The target is the GIN domain-containing protein of Saprospira, annotated as an auto-transporter adhesin head. Its binding site combines an exposed strand with a neighbouring helical surface, where hydrophobic side chains lie beside basic ones.

Target sequence: MKRIFYKLMIVFCLFASSALHAQASKIIHQSMTLDGAQTININVVGAKVEVKPSQGHRLMIETKIEIAVPSPRLLDFIVNQGRYNLVKEIDLATNELTVSSKKTNNVLMVKGKECMETLSYIFYVPEAVKFANNSTIQDLSTE

The starting design is a 65-residue minibinder: MEIKENTLILEEIGDKIYSFRTKYDKENDQYYFEGENGKRLYFKYTEENYKKLPKIAIAFIILLQ

Every structure and outcome here is computed, and none has been checked by experiment. In the contacts described, residues numbered above 70 belong to the target and the rest to the binder.

Initially, the binder's first strand pairs with the target's backbone at Val107 and Met109, while its second lies against the helix bearing Arg73, Leu74 and Phe77. Each round modifies the best design so far, the incumbent.

Round 1 makes Leu8Ile, Ile9Tyr and Leu10Trp in the first strand. Leu8 touches Arg83 and Leu108, Ile9 rests on Met109, and Leu10 nestles among Leu74, Phe77, Ile78, Leu108 and Val110. Introducing these substitutions sharply lowers predicted affinity. No reliable pose emerges. Tryptophan may not suit leucine's pocket, but the three effects cannot be separated.

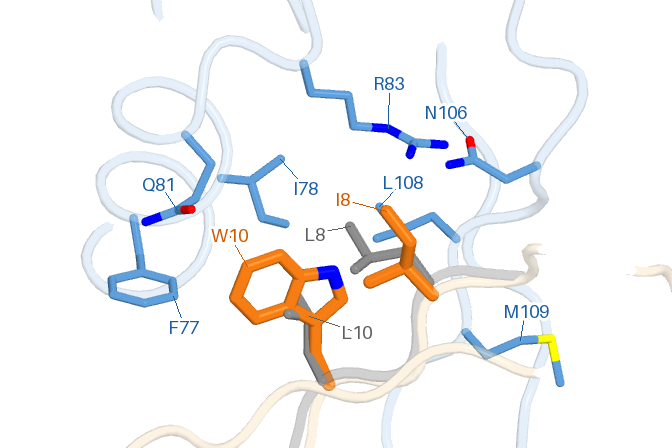
Leu10Trp and Leu8Ile near target Phe77, Ile78 and Leu108, with old side chains gray, new ones orange and target residues blue. Each close-up shows one of several predicted models, with close polar atoms joined by dashes; the text goes by what most predictions agree on, which may be fewer bonds.

Round 2 combines Lys4Glu, Ile9Val and Glu11Lys. Lys4 leans on Val107, Ile9 on Met109, and Glu11 grazes Lys111 and Gly112. Judged against the incumbent, they confer greatly diminished binding in the model. The binder's position becomes uncertain, perhaps because valine covers less of Met109 or the new lysine repels Lys111.

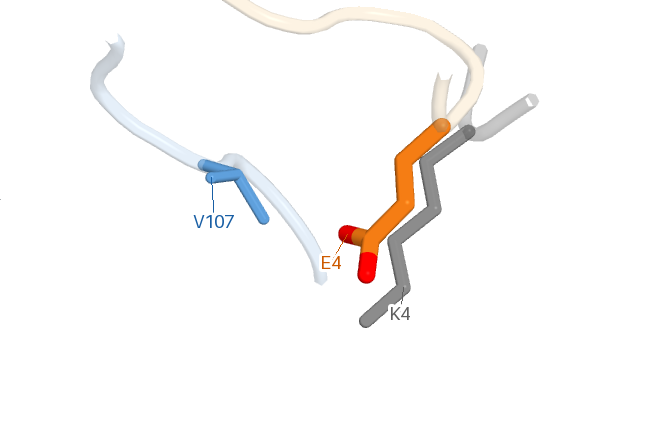
Lys4Glu beside target Val107.

Round 3 brings Glu2Tyr and Tyr45Asn in loops and Ile58Leu in the helix, none at a lasting target contact. The resulting complex is predicted to be much tighter, and this design becomes the incumbent. The new residues also stay off the target, and Lys4 leaves Val107. Contacts do not explain the gain, which may arise within the binder's own fold.

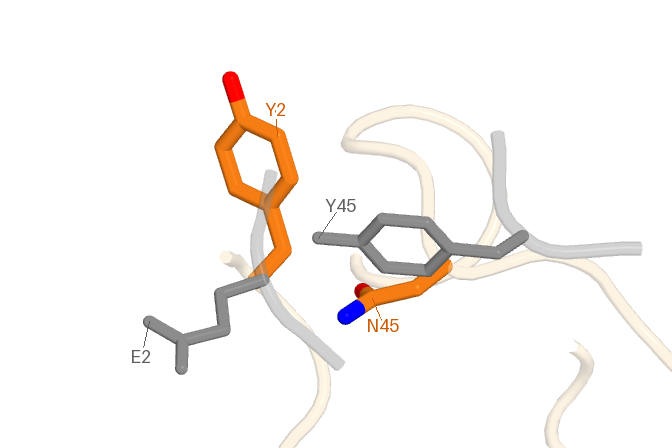
Glu2Tyr and Tyr45Asn, with no target residue near enough to draw.

Round 4 tries Leu10Ala, Glu11Lys and Gly14Arg. Leu10 fills its hydrophobic pocket, Glu11 brushes Lys111, and Gly14 lies just within reach of Arg73. Introducing them cuts predicted affinity steeply. No dependable pose remains. Alanine would leave the pocket largely empty, and both new positive charges would face basic target residues.

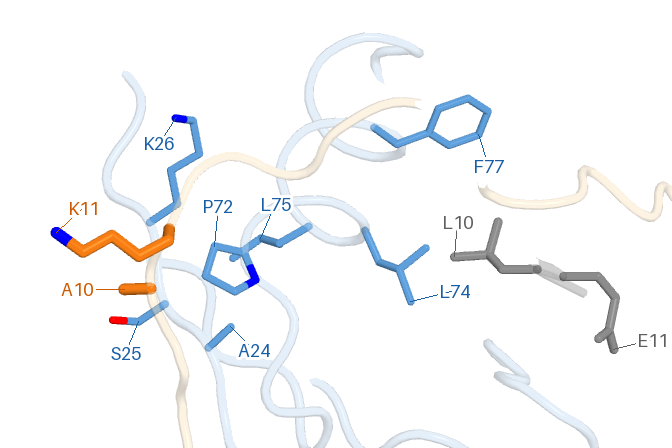
Leu10Ala and Glu11Lys overlaid on the earlier pose, with target residues including Pro72, Leu74 and Phe77.

Round 5 makes Ile9Leu, Gly14Ala and Ile17Leu. Ile9 touches Met109, Gly14 skims Arg73, and Ile17, in the second strand, sits against Arg73, Leu74 and Phe77. Relative to the incumbent, modelled binding is much diminished. The variant cannot be placed confidently. Leucine favors strands less than isoleucine does, and the loop may need glycine's flexibility, so even conservative changes could disturb the shape.

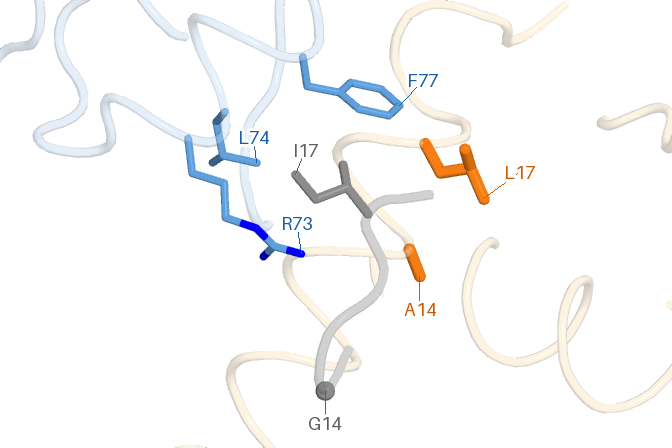
Ile17Leu and Gly14Ala overlaid on the earlier pose, near target Arg73, Leu74 and Phe77.

Round 6 combines Leu10Phe, Asp15Asn and Arg21Tyr. Leu10 occupies the pocket, Asp15's backbone hydrogen-bonds to Arg73, and Arg21 bonds to the Thr104 backbone while lying near the like-charged Arg83. The complex is likely far looser than the incumbent's. Its arrangement is unresolved; a rigid ring in the pocket and lost negative charge near Arg73 are both plausible causes.

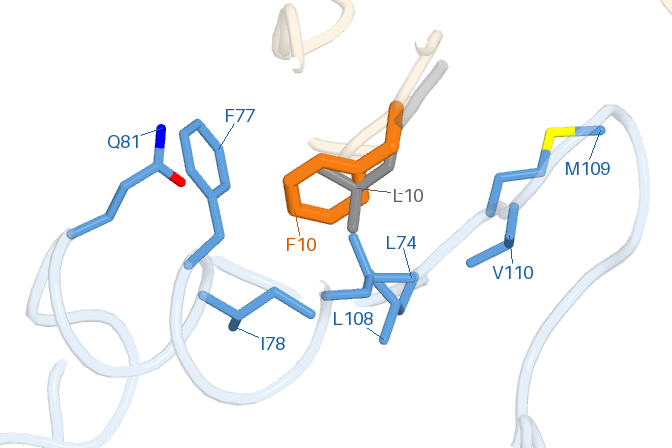
Leu10Phe among target Leu74, Phe77, Ile78 and Leu108.

Round 7 introduces Leu8Phe, Gly14Leu and Lys16Tyr. Leu8 pairs with the target strand and touches Leu108, while Gly14 and Lys16 only graze Arg73. These substitutions lower predicted affinity greatly. No trustworthy pose results. All add bulk, which might crowd the paired strands or strain the loop.

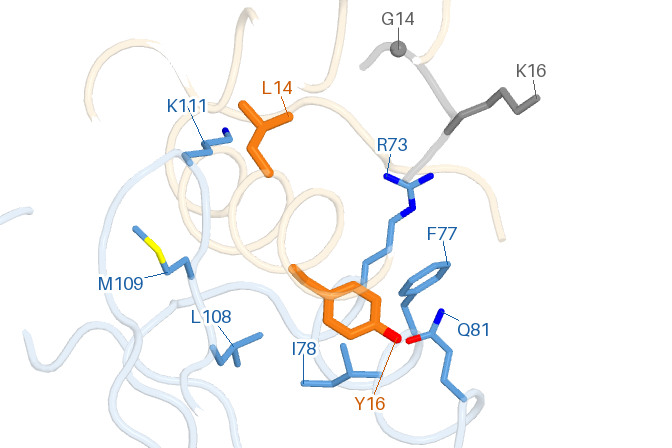
Lys16Tyr and Gly14Leu overlaid on the earlier pose, with target residues including Arg73 and Phe77.

Round 8 tests Arg21Glu alone, reversing the charge of the residue that faces Arg83 and bonds to Thr104. Judged against the incumbent, it confers diminished predicted binding. Glu21 hydrogen-bonds to Thr104 and Asn105 but forms no salt bridge with Arg83, and the backbone bond to Asn106 passes from Glu5 to Asn6. The loop seems to shift, though these contacts do not clearly explain the loss.

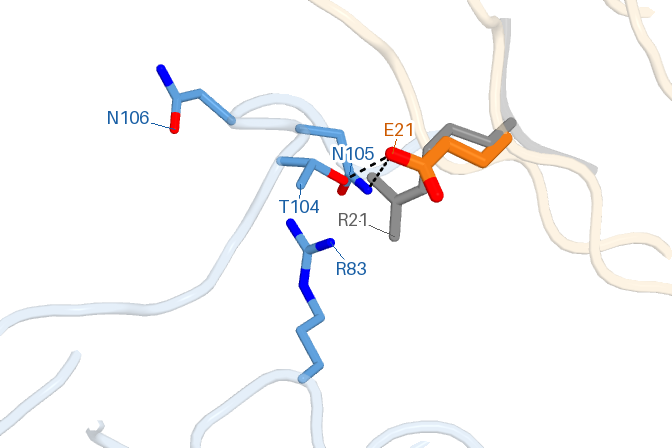
Arg21Glu near target Arg83, Thr104, Asn105 and Asn106.

Round 9 makes Ala57His, at a helix position with no persistent target contact. The complex is likely tighter, and the substitution is carried forward. His57 does not engage the target either, but Arg21 is no longer close to Arg83. Relieved repulsion could contribute, although removing that charge did not help in round 8.

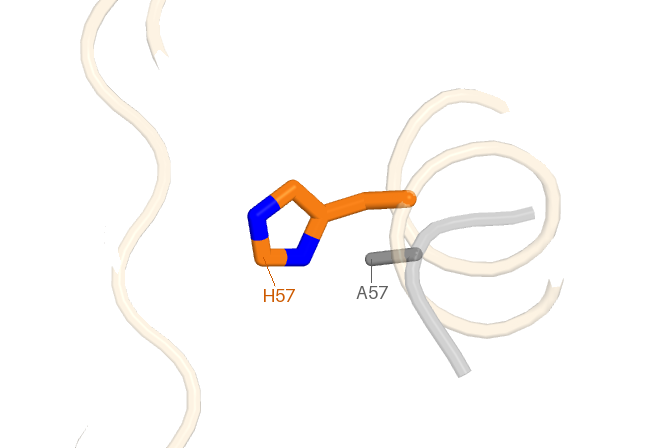
Ala57His, with no target residue within drawing range.

Round 10 combines Glu5Ala, Leu10Phe and Ser19Asn. Glu5's backbone bonds to Asn106, Leu10 sits in the pocket, and Ser19 rests on Phe77. Introducing them reduces predicted affinity severely. The model finds no convincing pose. Phenylalanine at position 10 is shared with round 6, suggesting a poor fit without isolating it.

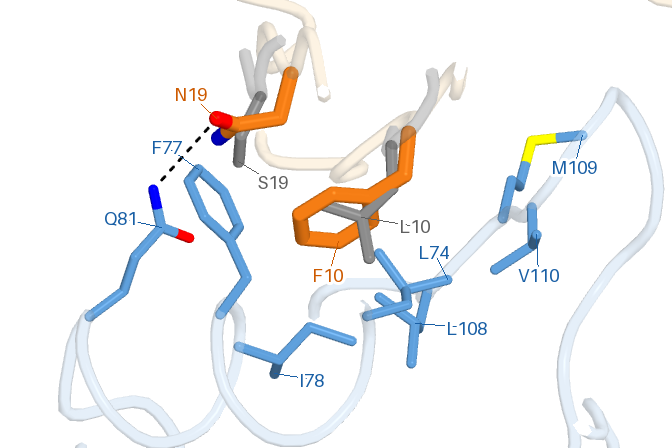
Leu10Phe and Ser19Asn near target Phe77, Ile78, Gln81 and Leu108.

Round 11 makes Glu5Lys, Glu12Lys and Lys16Leu. Glu5 bonds to Asn106, Glu12 forms a salt bridge with Arg73, and Lys16 brushes that arginine. Against the incumbent, computed binding is far weaker. Lys12 now sets a positive charge against Arg73, Lys5 scarcely reaches Asn106, and Leu16 is out of contact. Leu10 also loses Val110, and Tyr50 its bond to Glu114. Trading attraction for repulsion at Arg73 is the likeliest cause.

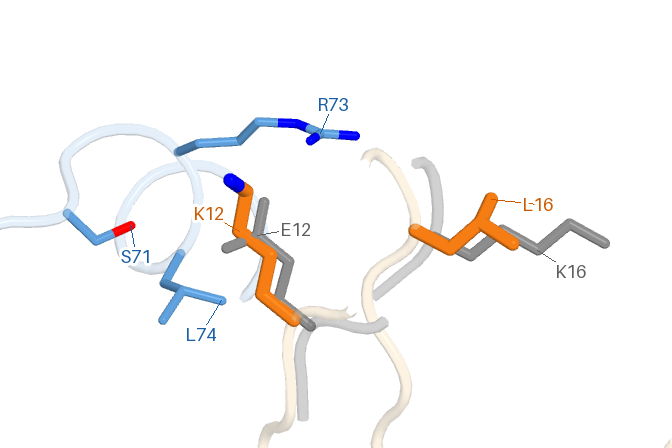
Glu12Lys and Lys16Leu near target Ser71, Arg73 and Leu74.

Round 12 tests only Ile3Leu, at a loop residue with no stable hold on the target. The complex is expected to be much looser. Leu3 grazes Met109, Glu12 gains contact with Leu74, and Tyr50 loses its bond to Glu114. Such small shifts hardly explain so large a drop; isoleucine's shape may help position the binder's N-terminal segment.

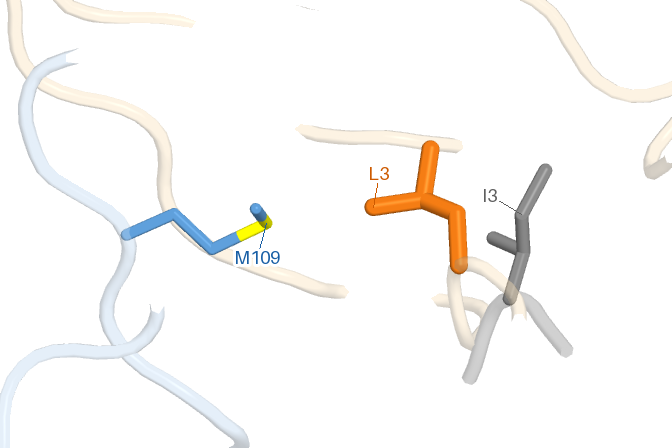
Ile3Leu beside target Met109.

Round 13 combines Ile13Val and Gly35Ala in strands with Ile62Lys in the helix, all lacking regular target contact. Introducing them raises predicted affinity, giving a new incumbent. The new residues remain off the interface, but Ile3 now rests on Met109, Lys4 forms a salt bridge with Glu114, and Glu11 bonds to the Lys111 backbone. Thr7 loses Met109, Leu10 loses Val110, and Tyr50 loses Glu114. The binder apparently settles differently, with no single substitution earning the credit.

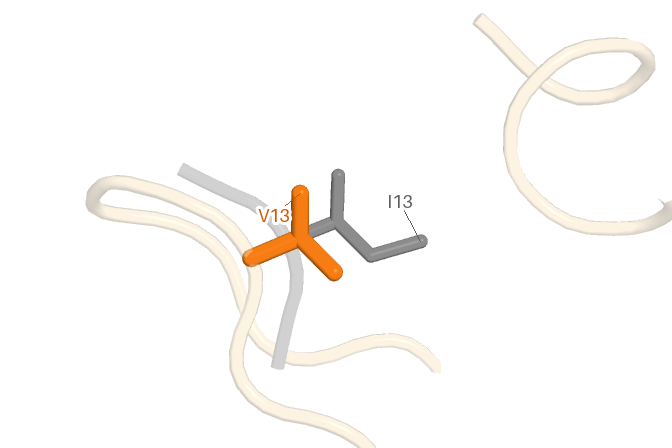
Ile13Val, with no target residue close enough to show.

Round 14 tries Glu5Gly, Leu10Thr and Asp15Thr. Glu5 and Asp15 make backbone bonds to Asn106 and Arg73, and Leu10 holds the pocket. Compared with the incumbent, they confer much weaker modelled binding. No clear pose survives. Threonine is probably too short and polar for the pocket, and position 15 again loses its charge.

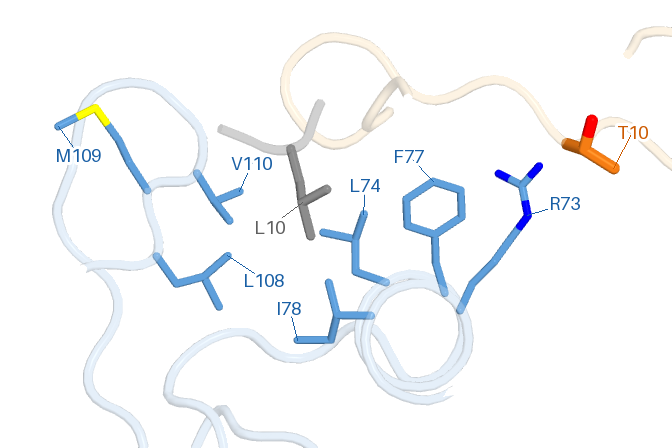
Leu10Thr overlaid on the earlier pose, among target Leu74, Phe77, Ile78 and Leu108.

Round 15 makes Glu11Ile, Lys16Tyr and Ser19Lys. Glu11 bonds to the Lys111 backbone, Lys16 skims Arg73, and Ser19 touches Phe77 and hydrogen-bonds to Gln81. The complex is likely far looser. Tyr16 and Lys19 keep their predecessors' contacts, but Ile11 merely brushes Lys111, and the Lys4–Glu114 and Glu36–Gln81 links disappear. Losing these polar attachments may account for the decline.

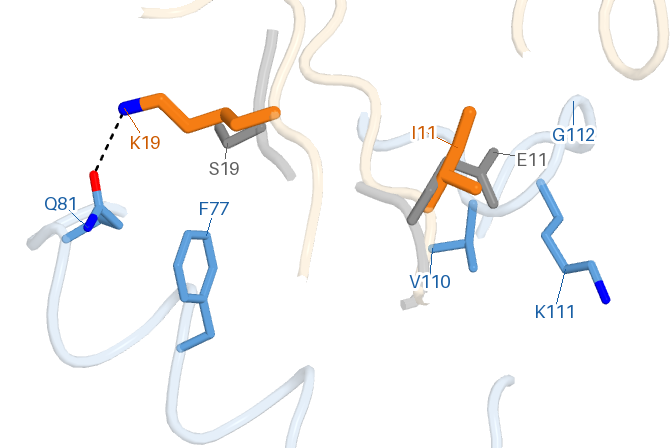
Ser19Lys and Glu11Ile near target Phe77, Gln81 and Lys111.

Round 16 isolates Asp15Val, in the loop whose backbone bonds to Arg73. Introducing it lowers predicted affinity drastically. The pose becomes unreliable. Valine has the same backbone groups, so the side chain evidently matters, perhaps by shaping the loop or supplying negative charge near Arg73. Asparagine and threonine also lacked that charge.

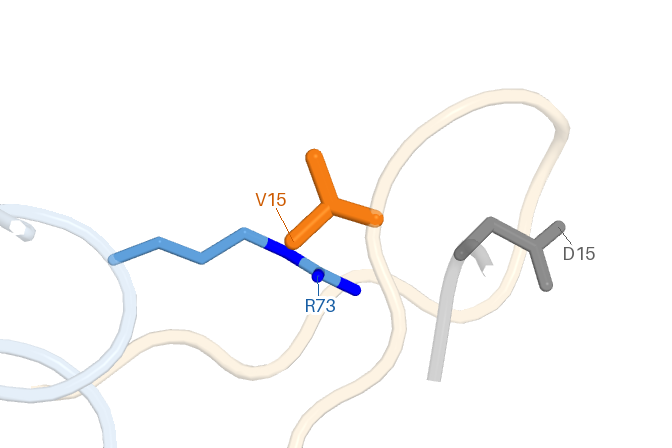
Asp15Val overlaid on the earlier pose, beside target Arg73.

Round 17 combines Glu11Arg, Ile17Asp and Pro54Arg. Glu11 bonds to Lys111, Ile17 covers Leu74 and Phe77, and Pro54 meets Gly112. Judged against the incumbent, predicted binding is greatly diminished. No placement is secure. Aspartate would put a charge on a hydrophobic patch, and the arginines could repel Lys111.

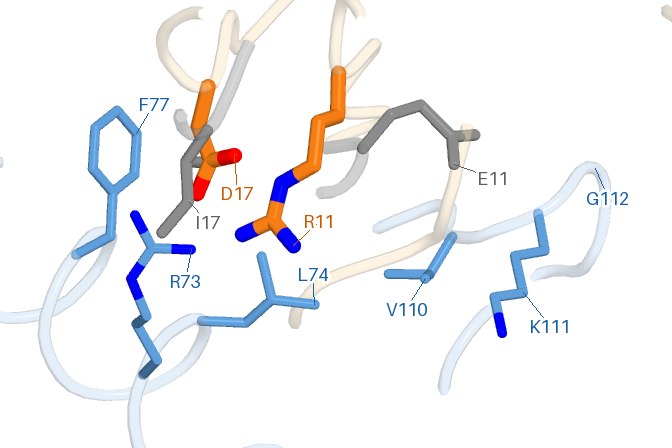
Ile17Asp and Glu11Arg overlaid on the earlier pose, near target Leu74, Phe77 and Lys111.

Round 18 tests Lys4Gln, replacing Glu114's salt-bridge partner. The complex is likely about as tight as before, and the incumbent stays. Gln4 only brushes Asn106, Val107 and Glu114, so this peripheral salt bridge appears dispensable.

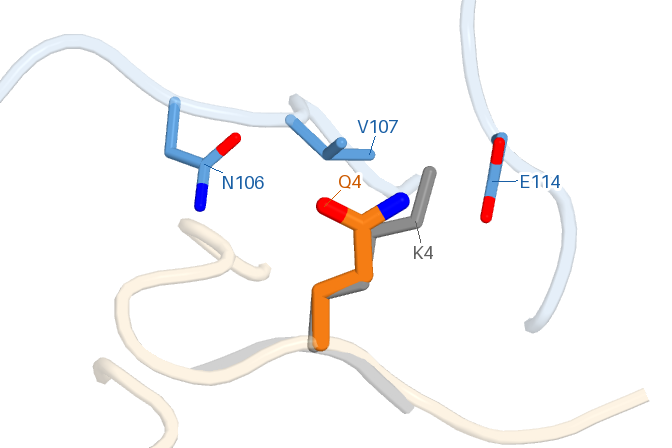
Lys4Gln near target Asn106, Val107 and Glu114.

Round 19 makes Thr7Met, Ile9Tyr and Glu12Trp. Thr7 touches Val107 and Ile9 touches Met109, while Glu12 bonds to Ser71, pairs with Arg73 and rests on Leu74. Introducing them lowers predicted affinity markedly. Met7 and Tyr9 lie on Met109, and Trp12 on Leu74, Val110 and Lys111. Position 12's polar bonds vanish, as do the Ile3–Met109, Lys4–Glu114 and Glu11–Lys111 contacts. The added hydrophobic contact seemingly cannot compensate.

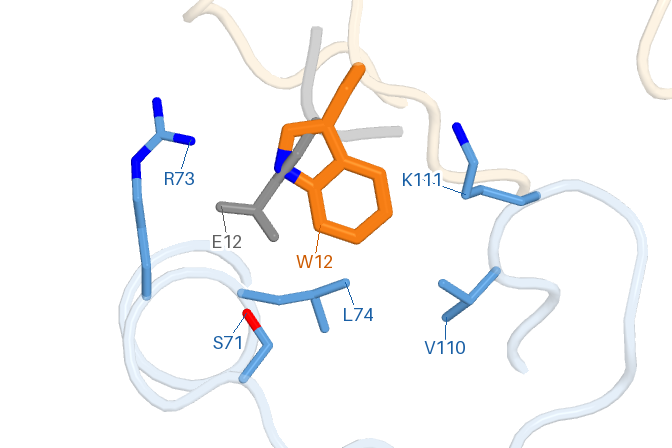
Glu12Trp among target Ser71, Arg73, Leu74, Val110 and Lys111.

The best design overall comes from round 13 and carries Glu2Tyr, Ile13Val, Gly35Ala, Tyr45Asn, Ala57His, Ile58Leu and Ile62Lys. It has a confidently modelled interface and is predicted to bind far better than the starting design.

Final sequence: MYIKENTLILEEVGDKIYSFRTKYDKENDQYYFEAENGKRLYFKNTEENYKKLPKIHLAFIKLLQ

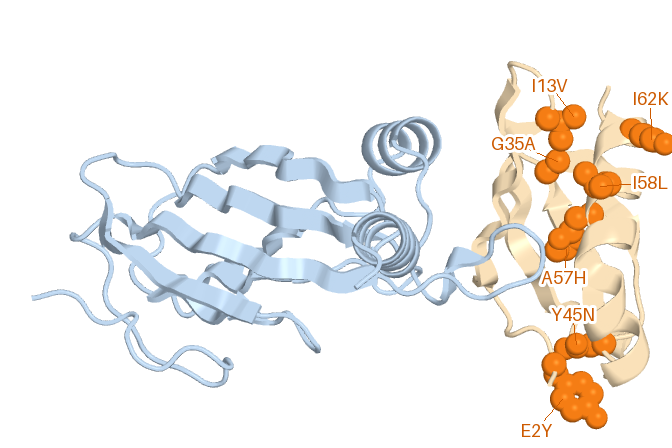
The final complex, with the target pale blue, the binder pale orange and side chains that differ from the start as orange spheres.

The predictions favor a binder strand that pairs with target Val107 and Met109 through the backbone of Leu8 and Leu10. They favor a medium aliphatic side chain at position 10 for the pocket of Leu74, Phe77, Ile78 and Leu108, isoleucine at 17 against the helix, and isoleucines at 3 and 9 on Met109. Around this core they prefer acidic Glu12 and Asp15 near Arg73, Glu11 by Lys111, and glycine at 14. Position 4 tolerates glutamine.

The models disfavor aromatic or small residues at position 10, positive charge facing Arg73 or Lys111, and glutamate at 21, despite Arg83 nearby. Most of these preferences come from combined substitutions; only the losses from Ile3Leu, Asp15Val and Arg21Glu are isolated. Every predicted gain came from positions without steady target contact, so the computations favor preserving the contacting side chains and varying the scaffold that supports them.